Researcher: How does a nanobody grip an exposed hydrophobic patch bordered by both acidic and basic side chains? The target is ferredoxin-NAD+ reductase from Pseudomonadota.

Target: MTDSDRPPLVRIEPLGASFDAPDSLTLLEAAAFAHVSLPRSCRNGTCRSCLCRIVSGSVRYTIEWPGLSREEKADGYTLPCVAVATSDLVLDVPDAALIG

Starting nanobody: QVKLEESGGGLVQAGRSLRLSCAASEHLDDDYVMGWFRQAPGKERESVAVIELEGGPTSYADSVKGRFTISRDNAKKTLYLQMNSLKPEDTAVYYCAAADFGPGGGVSWGQGTQVTVSS

This is the structural model for those sequences.
Amino acid sequence: MTDSDRPPLVRIEPLGASFDAPDSLTLLEAAAFAHVSLPRSCRNGTCRSCLCRIVSGSVRYTIEWPGLSREEKADGYTLPCVAVATSDLVLDVPDAALIG
Amino acid sequence: QVKLEESGGGLVQAGRSLRLSCAASEHLDDDYVMGWFRQAPGKERESVAVIELEGGPTSYADSVKGRFTISRDNAKKTLYLQMNSLKPEDTAVYYCAAADFGPGGGVSWGQGTQVTVSS
Repeated sequence: MTDSDRPPLVRIEPLGASFDAPDSLTLLEAAAFAHVSLPRSCRNGTCRSCLCRIVSGSVRYTIEWPGLSREEKADGYTLPCVAVATSDLVLDVPDAALIG
Repeated sequence: QVKLEESGGGLVQAGRSLRLSCAASEHLDDDYVMGWFRQAPGKERESVAVIELEGGPTSYADSVKGRFTISRDNAKKTLYLQMNSLKPEDTAVYYCAAADFGPGGGVSWGQGTQVTVSS
């Protein structure tokens, strides 16, 4: 019961950073407040600069039409700027970095 | 790096209201996302409310939706949290945070302001 009340935990690989990602924050926002920089540009899901691969877990999107092809979604790609974690996640983000 | 200072906390009876303020040391622009977080004794810090830009969009934790309102005034360099219909479970230290999405960005946290809601 108490475990279901905890926000999803996101782990970034290969960086190794982890942070909580409650459903009130996009993955990009949750990372930023946890001192983790993810690739981004437009922050609205259209430019695909934040594109990364879900190693494990699931997301939902804050917009109806994220800029992902059907094939990319099937291959596990996501856009953290418009995604919200629906389970614990592991993301492959080689360009992620710790920030101050 | 921006410095943040919270004010407006205190002891208040359940059902009453408080307004928290967070003063920033420099002008805030569109590259900042700001938010209020809270930490109750023995609990982990949790997100309460986030605002992307002056005027929105906003998002809220389910436990505060309909009772709390976040706003920001970039000209006054201030973030606000209007807390209505306060409950004892809202008792926590409230923290202001600003995350810079710009180049070389970082996150700043205030020192916190205590809110205590008595029944």

Modeller: Initially, the binder's V33, F37, A97, A99 and V107 gather around the target's F33, with the target's E29, R40 and R43 nearby. Numbering is sequential along each chain, not an antibody scheme. All structures and outcomes here are computed, with no assay behind them.

Researcher: Each variant is compared with the best design so far, the reference. What do D29S and P103Y do to the starting binder?

Modeller: The modelled interaction gets stronger, and both carry forward. Neither loop position holds a steady target contact before or after, and binder A99 loses touch with the target's A32, so the contacts leave the gain unexplained.

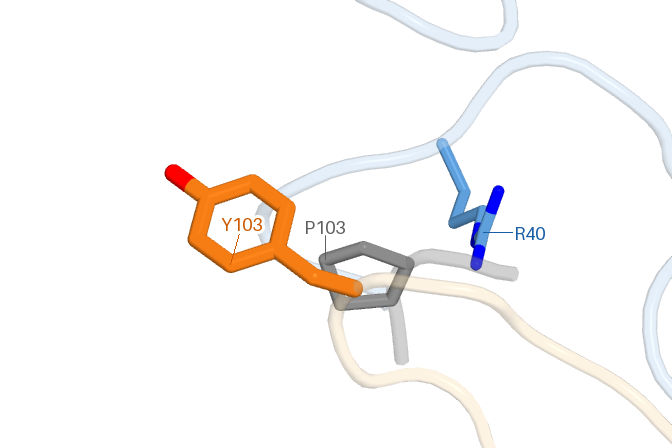
P103Y near the target's R40, with the old side chain gray, the new one orange and target residues blue. These views use one predicted model apiece and draw its polar contacts as dashes; a bond that most other predictions lack is treated as absent in the text.

Researcher: What about D30N in CDR1 with D100E in CDR3?

Modeller: This is a poorer predicted binder, with no reliable placement on the target. In the reference, D30 has a backbone hydrogen bond with the target's R43, and D100 grazes its R40. Removing one charge or lengthening the other side chain may disturb this basic edge.

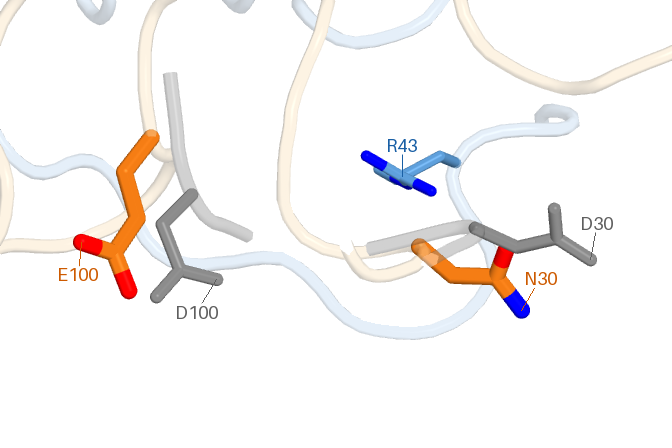
D30N and D100E, with the target's R43.

Researcher: And V33I in CDR1 with P57V in CDR2?

Modeller: The modelled interface improves, making this the reference. Binder I33 keeps valine's contact with the target's F33 and also reaches its E29, while position 57 has no steady contact either way. Binder V50 gains contact with those same residues and D31 forms a salt bridge with the target's R40, though D30 and S59 lose hydrogen bonds. Fuller packing by isoleucine is plausible, but its effect is not isolated.

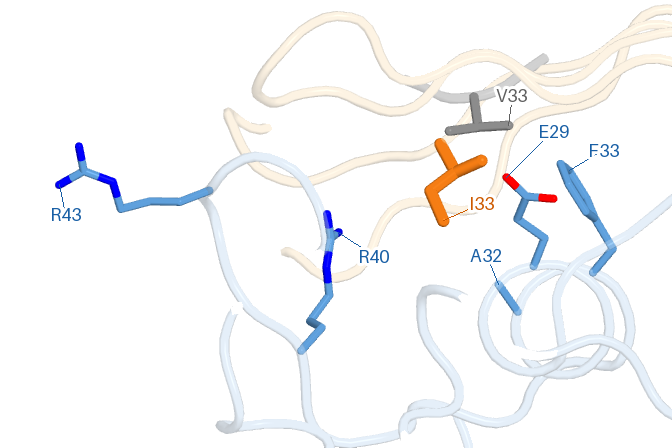
V33I beside the target's E29, A32, F33, R40 and R43.

Researcher: How do E52R in CDR2 and F101L in CDR3 fare?

Modeller: The pair is predicted to be advantageous and joins the reference. E52 sat against the target's like-charged E29, whereas arginine forms a salt bridge with it and hydrogen-bonds to the target's S24 backbone. F101 lay against the target's A32, S37, R40 and I99; in a shifted pose, L101 meets E29 and R43 and makes a backbone hydrogen bond with R40. Binder D31 leaves R40 and, like E54, pairs with R43. Turning repulsion into attraction probably helps, though leucine may share the credit.

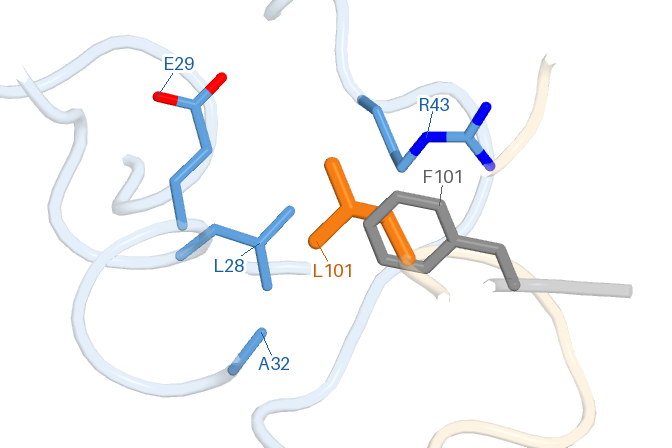
F101L with the target's L28, E29, A32 and R43, the old binder laid onto the new pose.

Researcher: What happens with D31R and G104L?

Modeller: They are predicted to be tolerated, without gain, so the reference stays. D31's salt bridge with the target's R43 gives way to a glancing contact, suggesting that the bridge is dispensable. Position 104 only brushes the target's R40 with either residue.

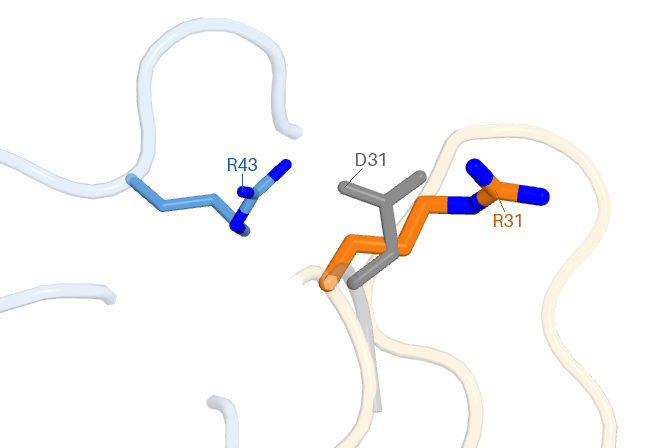
D31R beside the target's R43.

Researcher: Suppose G104L comes with D30E instead?

Modeller: The modelled interaction is essentially unchanged. In this pose, neither acid at position 30 engages the target steadily, and L104 again just skims its R40.

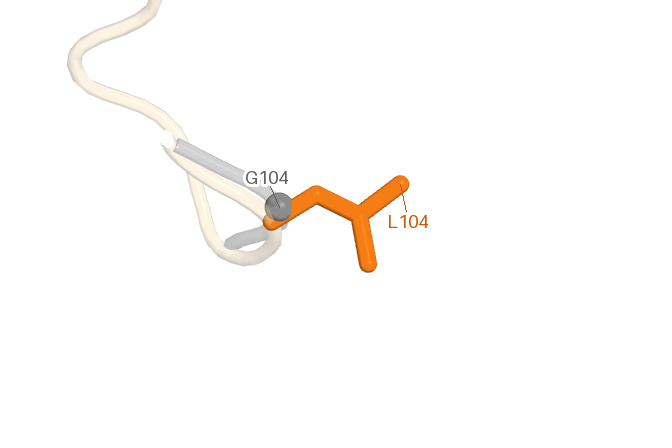
G104L, with no target residue close enough to draw.

Researcher: What about M34L and G35N in CDR1?

Modeller: The modelled interface deteriorates. Both original residues lightly touch the target's F33; L34 loses that touch, while N35 presses against the ring. Binder V50 loses contact with F33, L101 with the target's E29, and S59 its hydrogen bond to the target's S24. A polar side chain replacing glycine may crowd the hydrophobic patch.

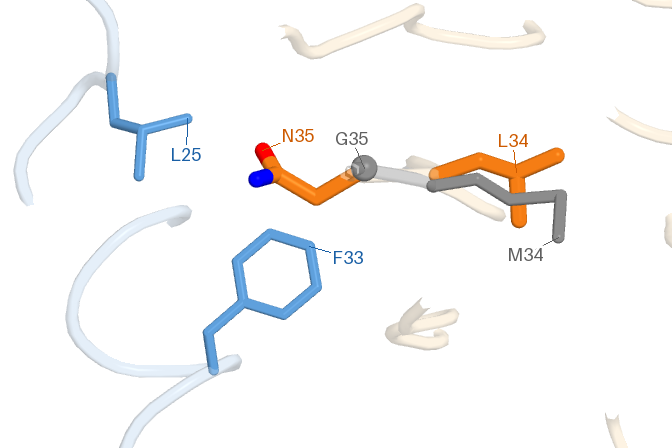
G35N and M34L, with the target's L25 and F33.

Researcher: And G102S with G106R in CDR3?

Modeller: Predicted binding holds level. Serine keeps glycine's backbone hydrogen bond with the target's R40. G106 grazes the target's I99, and arginine adds only a slight touch of its G100.

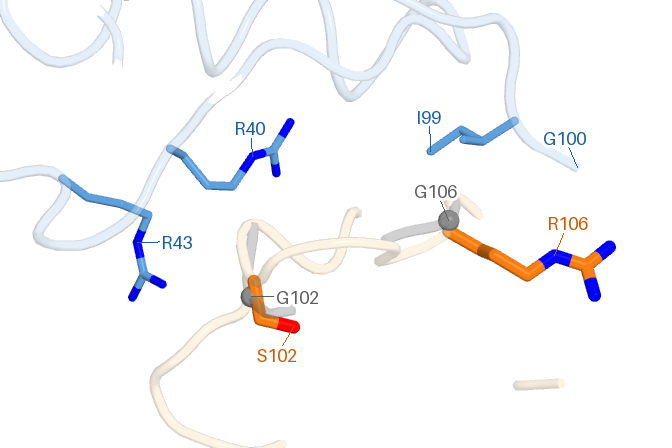
G102S and G106R, with the target's R40, R43, I99 and G100.

Researcher: Does G106R behave differently alongside D30E?

Modeller: This pair is also predicted to be tolerated, with no advantage. E30, like D30, finds no steady partner, and R106 remains at the fringe of the target's I99 and G100.

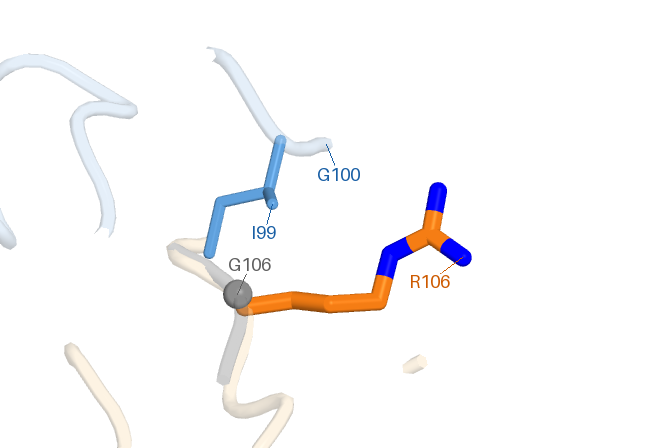
G106R near the target's I99 and G100.

Researcher: What do R52L and L101F do?

Modeller: The variant is expected to be a much weaker binder, and its pose is uncertain. Leucine cannot supply R52's salt bridge to the target's E29 or its side-chain hydrogen bond to S24. Phenylalanine replaces the leucine lying against the target's E29 and R43. Earlier references accommodate F101, so losing arginine is the likelier cause, though that is an inference.

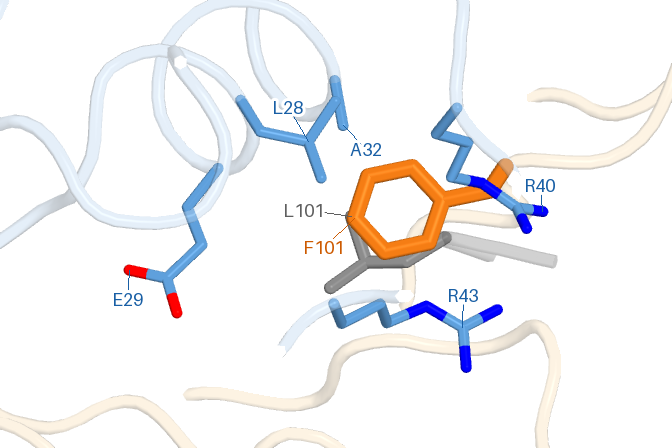
L101F with the target's L28, E29, A32, R40 and R43.

Researcher: How about V50K in CDR2 and A98F in CDR3?

Modeller: They are predicted to be severely damaging, leaving no dependable pose. V50 rests against the target's L25 and F33, and A98 skims F33. Lysine would put a charge into that greasy contact, and phenylalanine may be too bulky; either could be responsible.

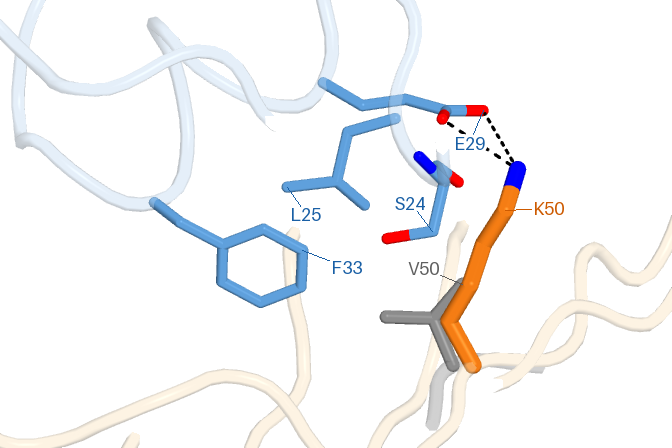
V50K with the target's S24, L25, E29 and F33.

Researcher: And G35S with A98K?

Modeller: The modelled interaction gets much weaker. Binder S35 now leans on the target's F33, while K98, like alanine, hardly reaches it. Binder V50 and W109 both lose the ring, despite new contacts from S47 and V50 around the target's S24 and L25. Positions 35 and 98 may need to stay small, although neither is changed alone.

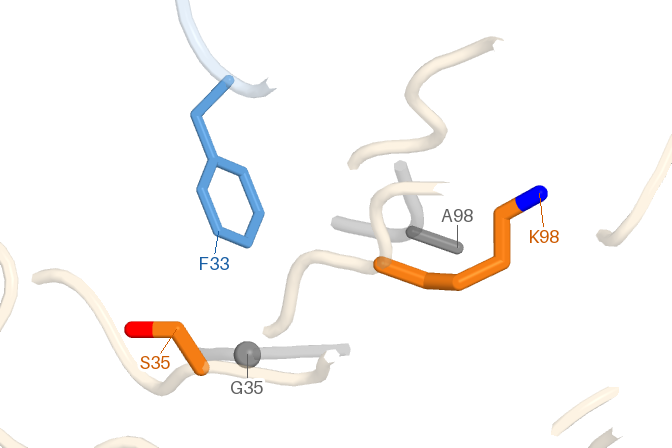
G35S and A98K beside the target's F33.

Researcher: What follows from G104S and G105V?

Modeller: The modelled interface is about as good as before. V105 firms up glycine's faint contacts with the target's R40 and I99, but S104 loses its touch on R40, and binder V50 leaves the target's F33. Gains and losses may cancel.

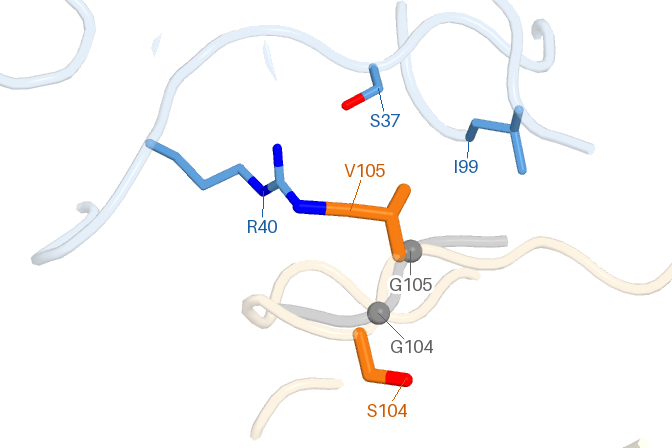
G105V and G104S, with the target's S37, R40 and I99.

Researcher: What about L101P with G104Y?

Modeller: A weaker binder is expected. Proline keeps the backbone hydrogen bond with the target's R40 but trades leucine's contacts with E29 and R43 for L28. Binder V50 again loses the target's F33. Y104 is as peripheral as glycine, so the shorter, rigid proline is the likelier culprit.

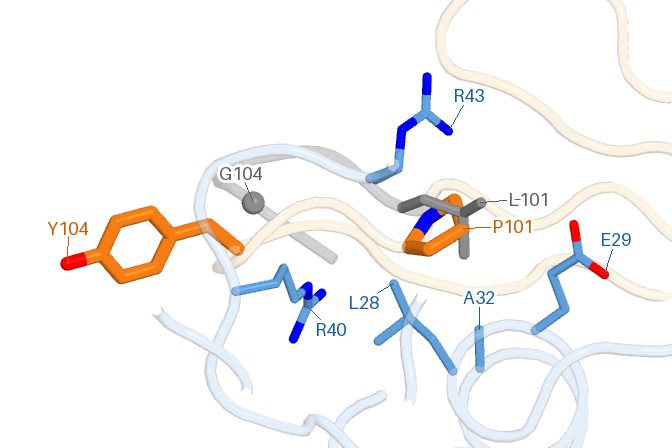
L101P and G104Y, with the target's L28, E29, A32, R40 and R43.

Researcher: And M34I with G104W?

Modeller: Predicted binding stays about the same. Position 34 still only brushes the target's F33, and position 104 its R40. Even tryptophan seems to find little to grip there.

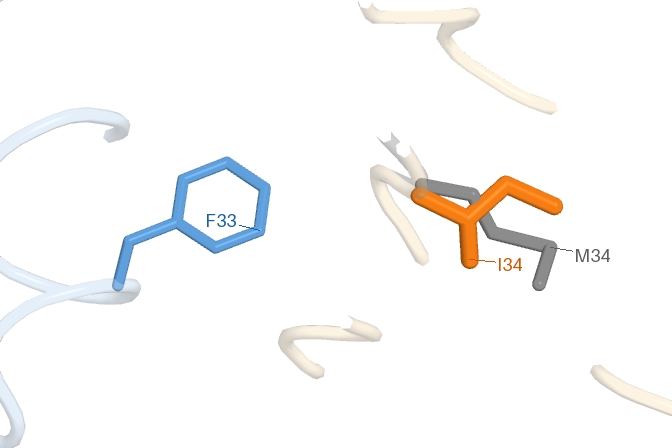
M34I near the target's F33.

Researcher: How do L101Y and V107N in CDR3 fare?

Modeller: The modelled interface deteriorates sharply. Tyrosine keeps leucine's contacts and adds the target's L28. V107 lay against the target's F33 and H35; asparagine keeps H35 and hydrogen-bonds to it and to the target's A32 and F33 backbone, but no longer covers the ring. Those bonds may not repay burying a polar group, though tyrosine's bulk could also contribute.

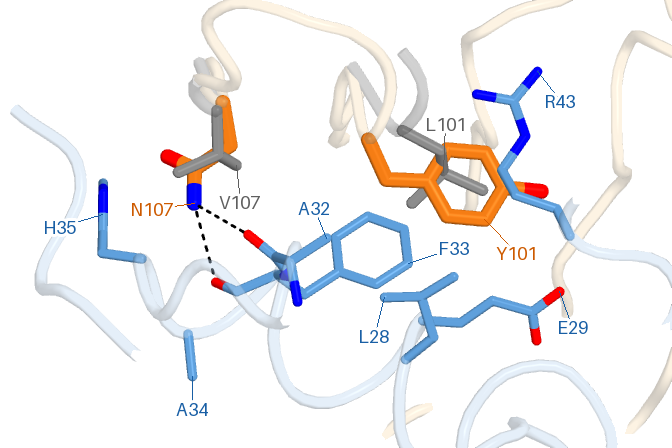
L101Y and V107N, with the target's L28, E29, A32, F33, A34, H35 and R43.

Researcher: Which design is best overall?

Modeller: The one carrying D29S, P103Y, V33I, P57V, E52R and F101L. It is a far better predicted binder than the start, with a moderately confident interface.

Final nanobody: QVKLEESGGGLVQAGRSLRLSCAASEHLSDDYIMGWFRQAPGKERESVAVIRLEGGVTSYADSVKGRFTISRDNAKKTLYLQMNSLKPEDTAVYYCAAADLGYGGGVSWGQGTQVTVSS

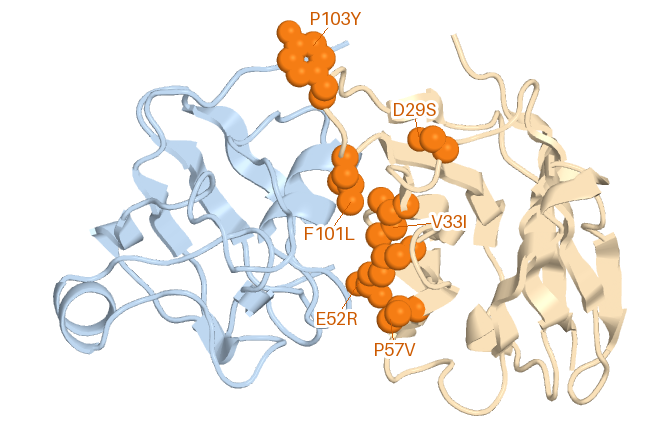
The whole final complex, target pale blue and binder pale orange, with side chains that differ from the start as orange spheres.

Researcher: So what does this target want from a binder?

Modeller: The predictions favor a nonpolar cradle for the target's F33, built from binder I33, F37, V50, A97, A99, V107 and W109. Around it, they favor arginine at binder position 52, facing the target's E29 and S24, and leucine at 101, with backbone hydrogen bonds from 101 and 102 to the target's R40. Binder D31 and E54 complement the target's R43, though D31 appears replaceable, and positions 104 to 106 accept varied side chains without gain. With the caution that substitutions come in pairs, the predictions argue against charged or polar residues at 50 and 107, larger ones at 35 and 98, proline at 101, and giving up the positive charge at 52.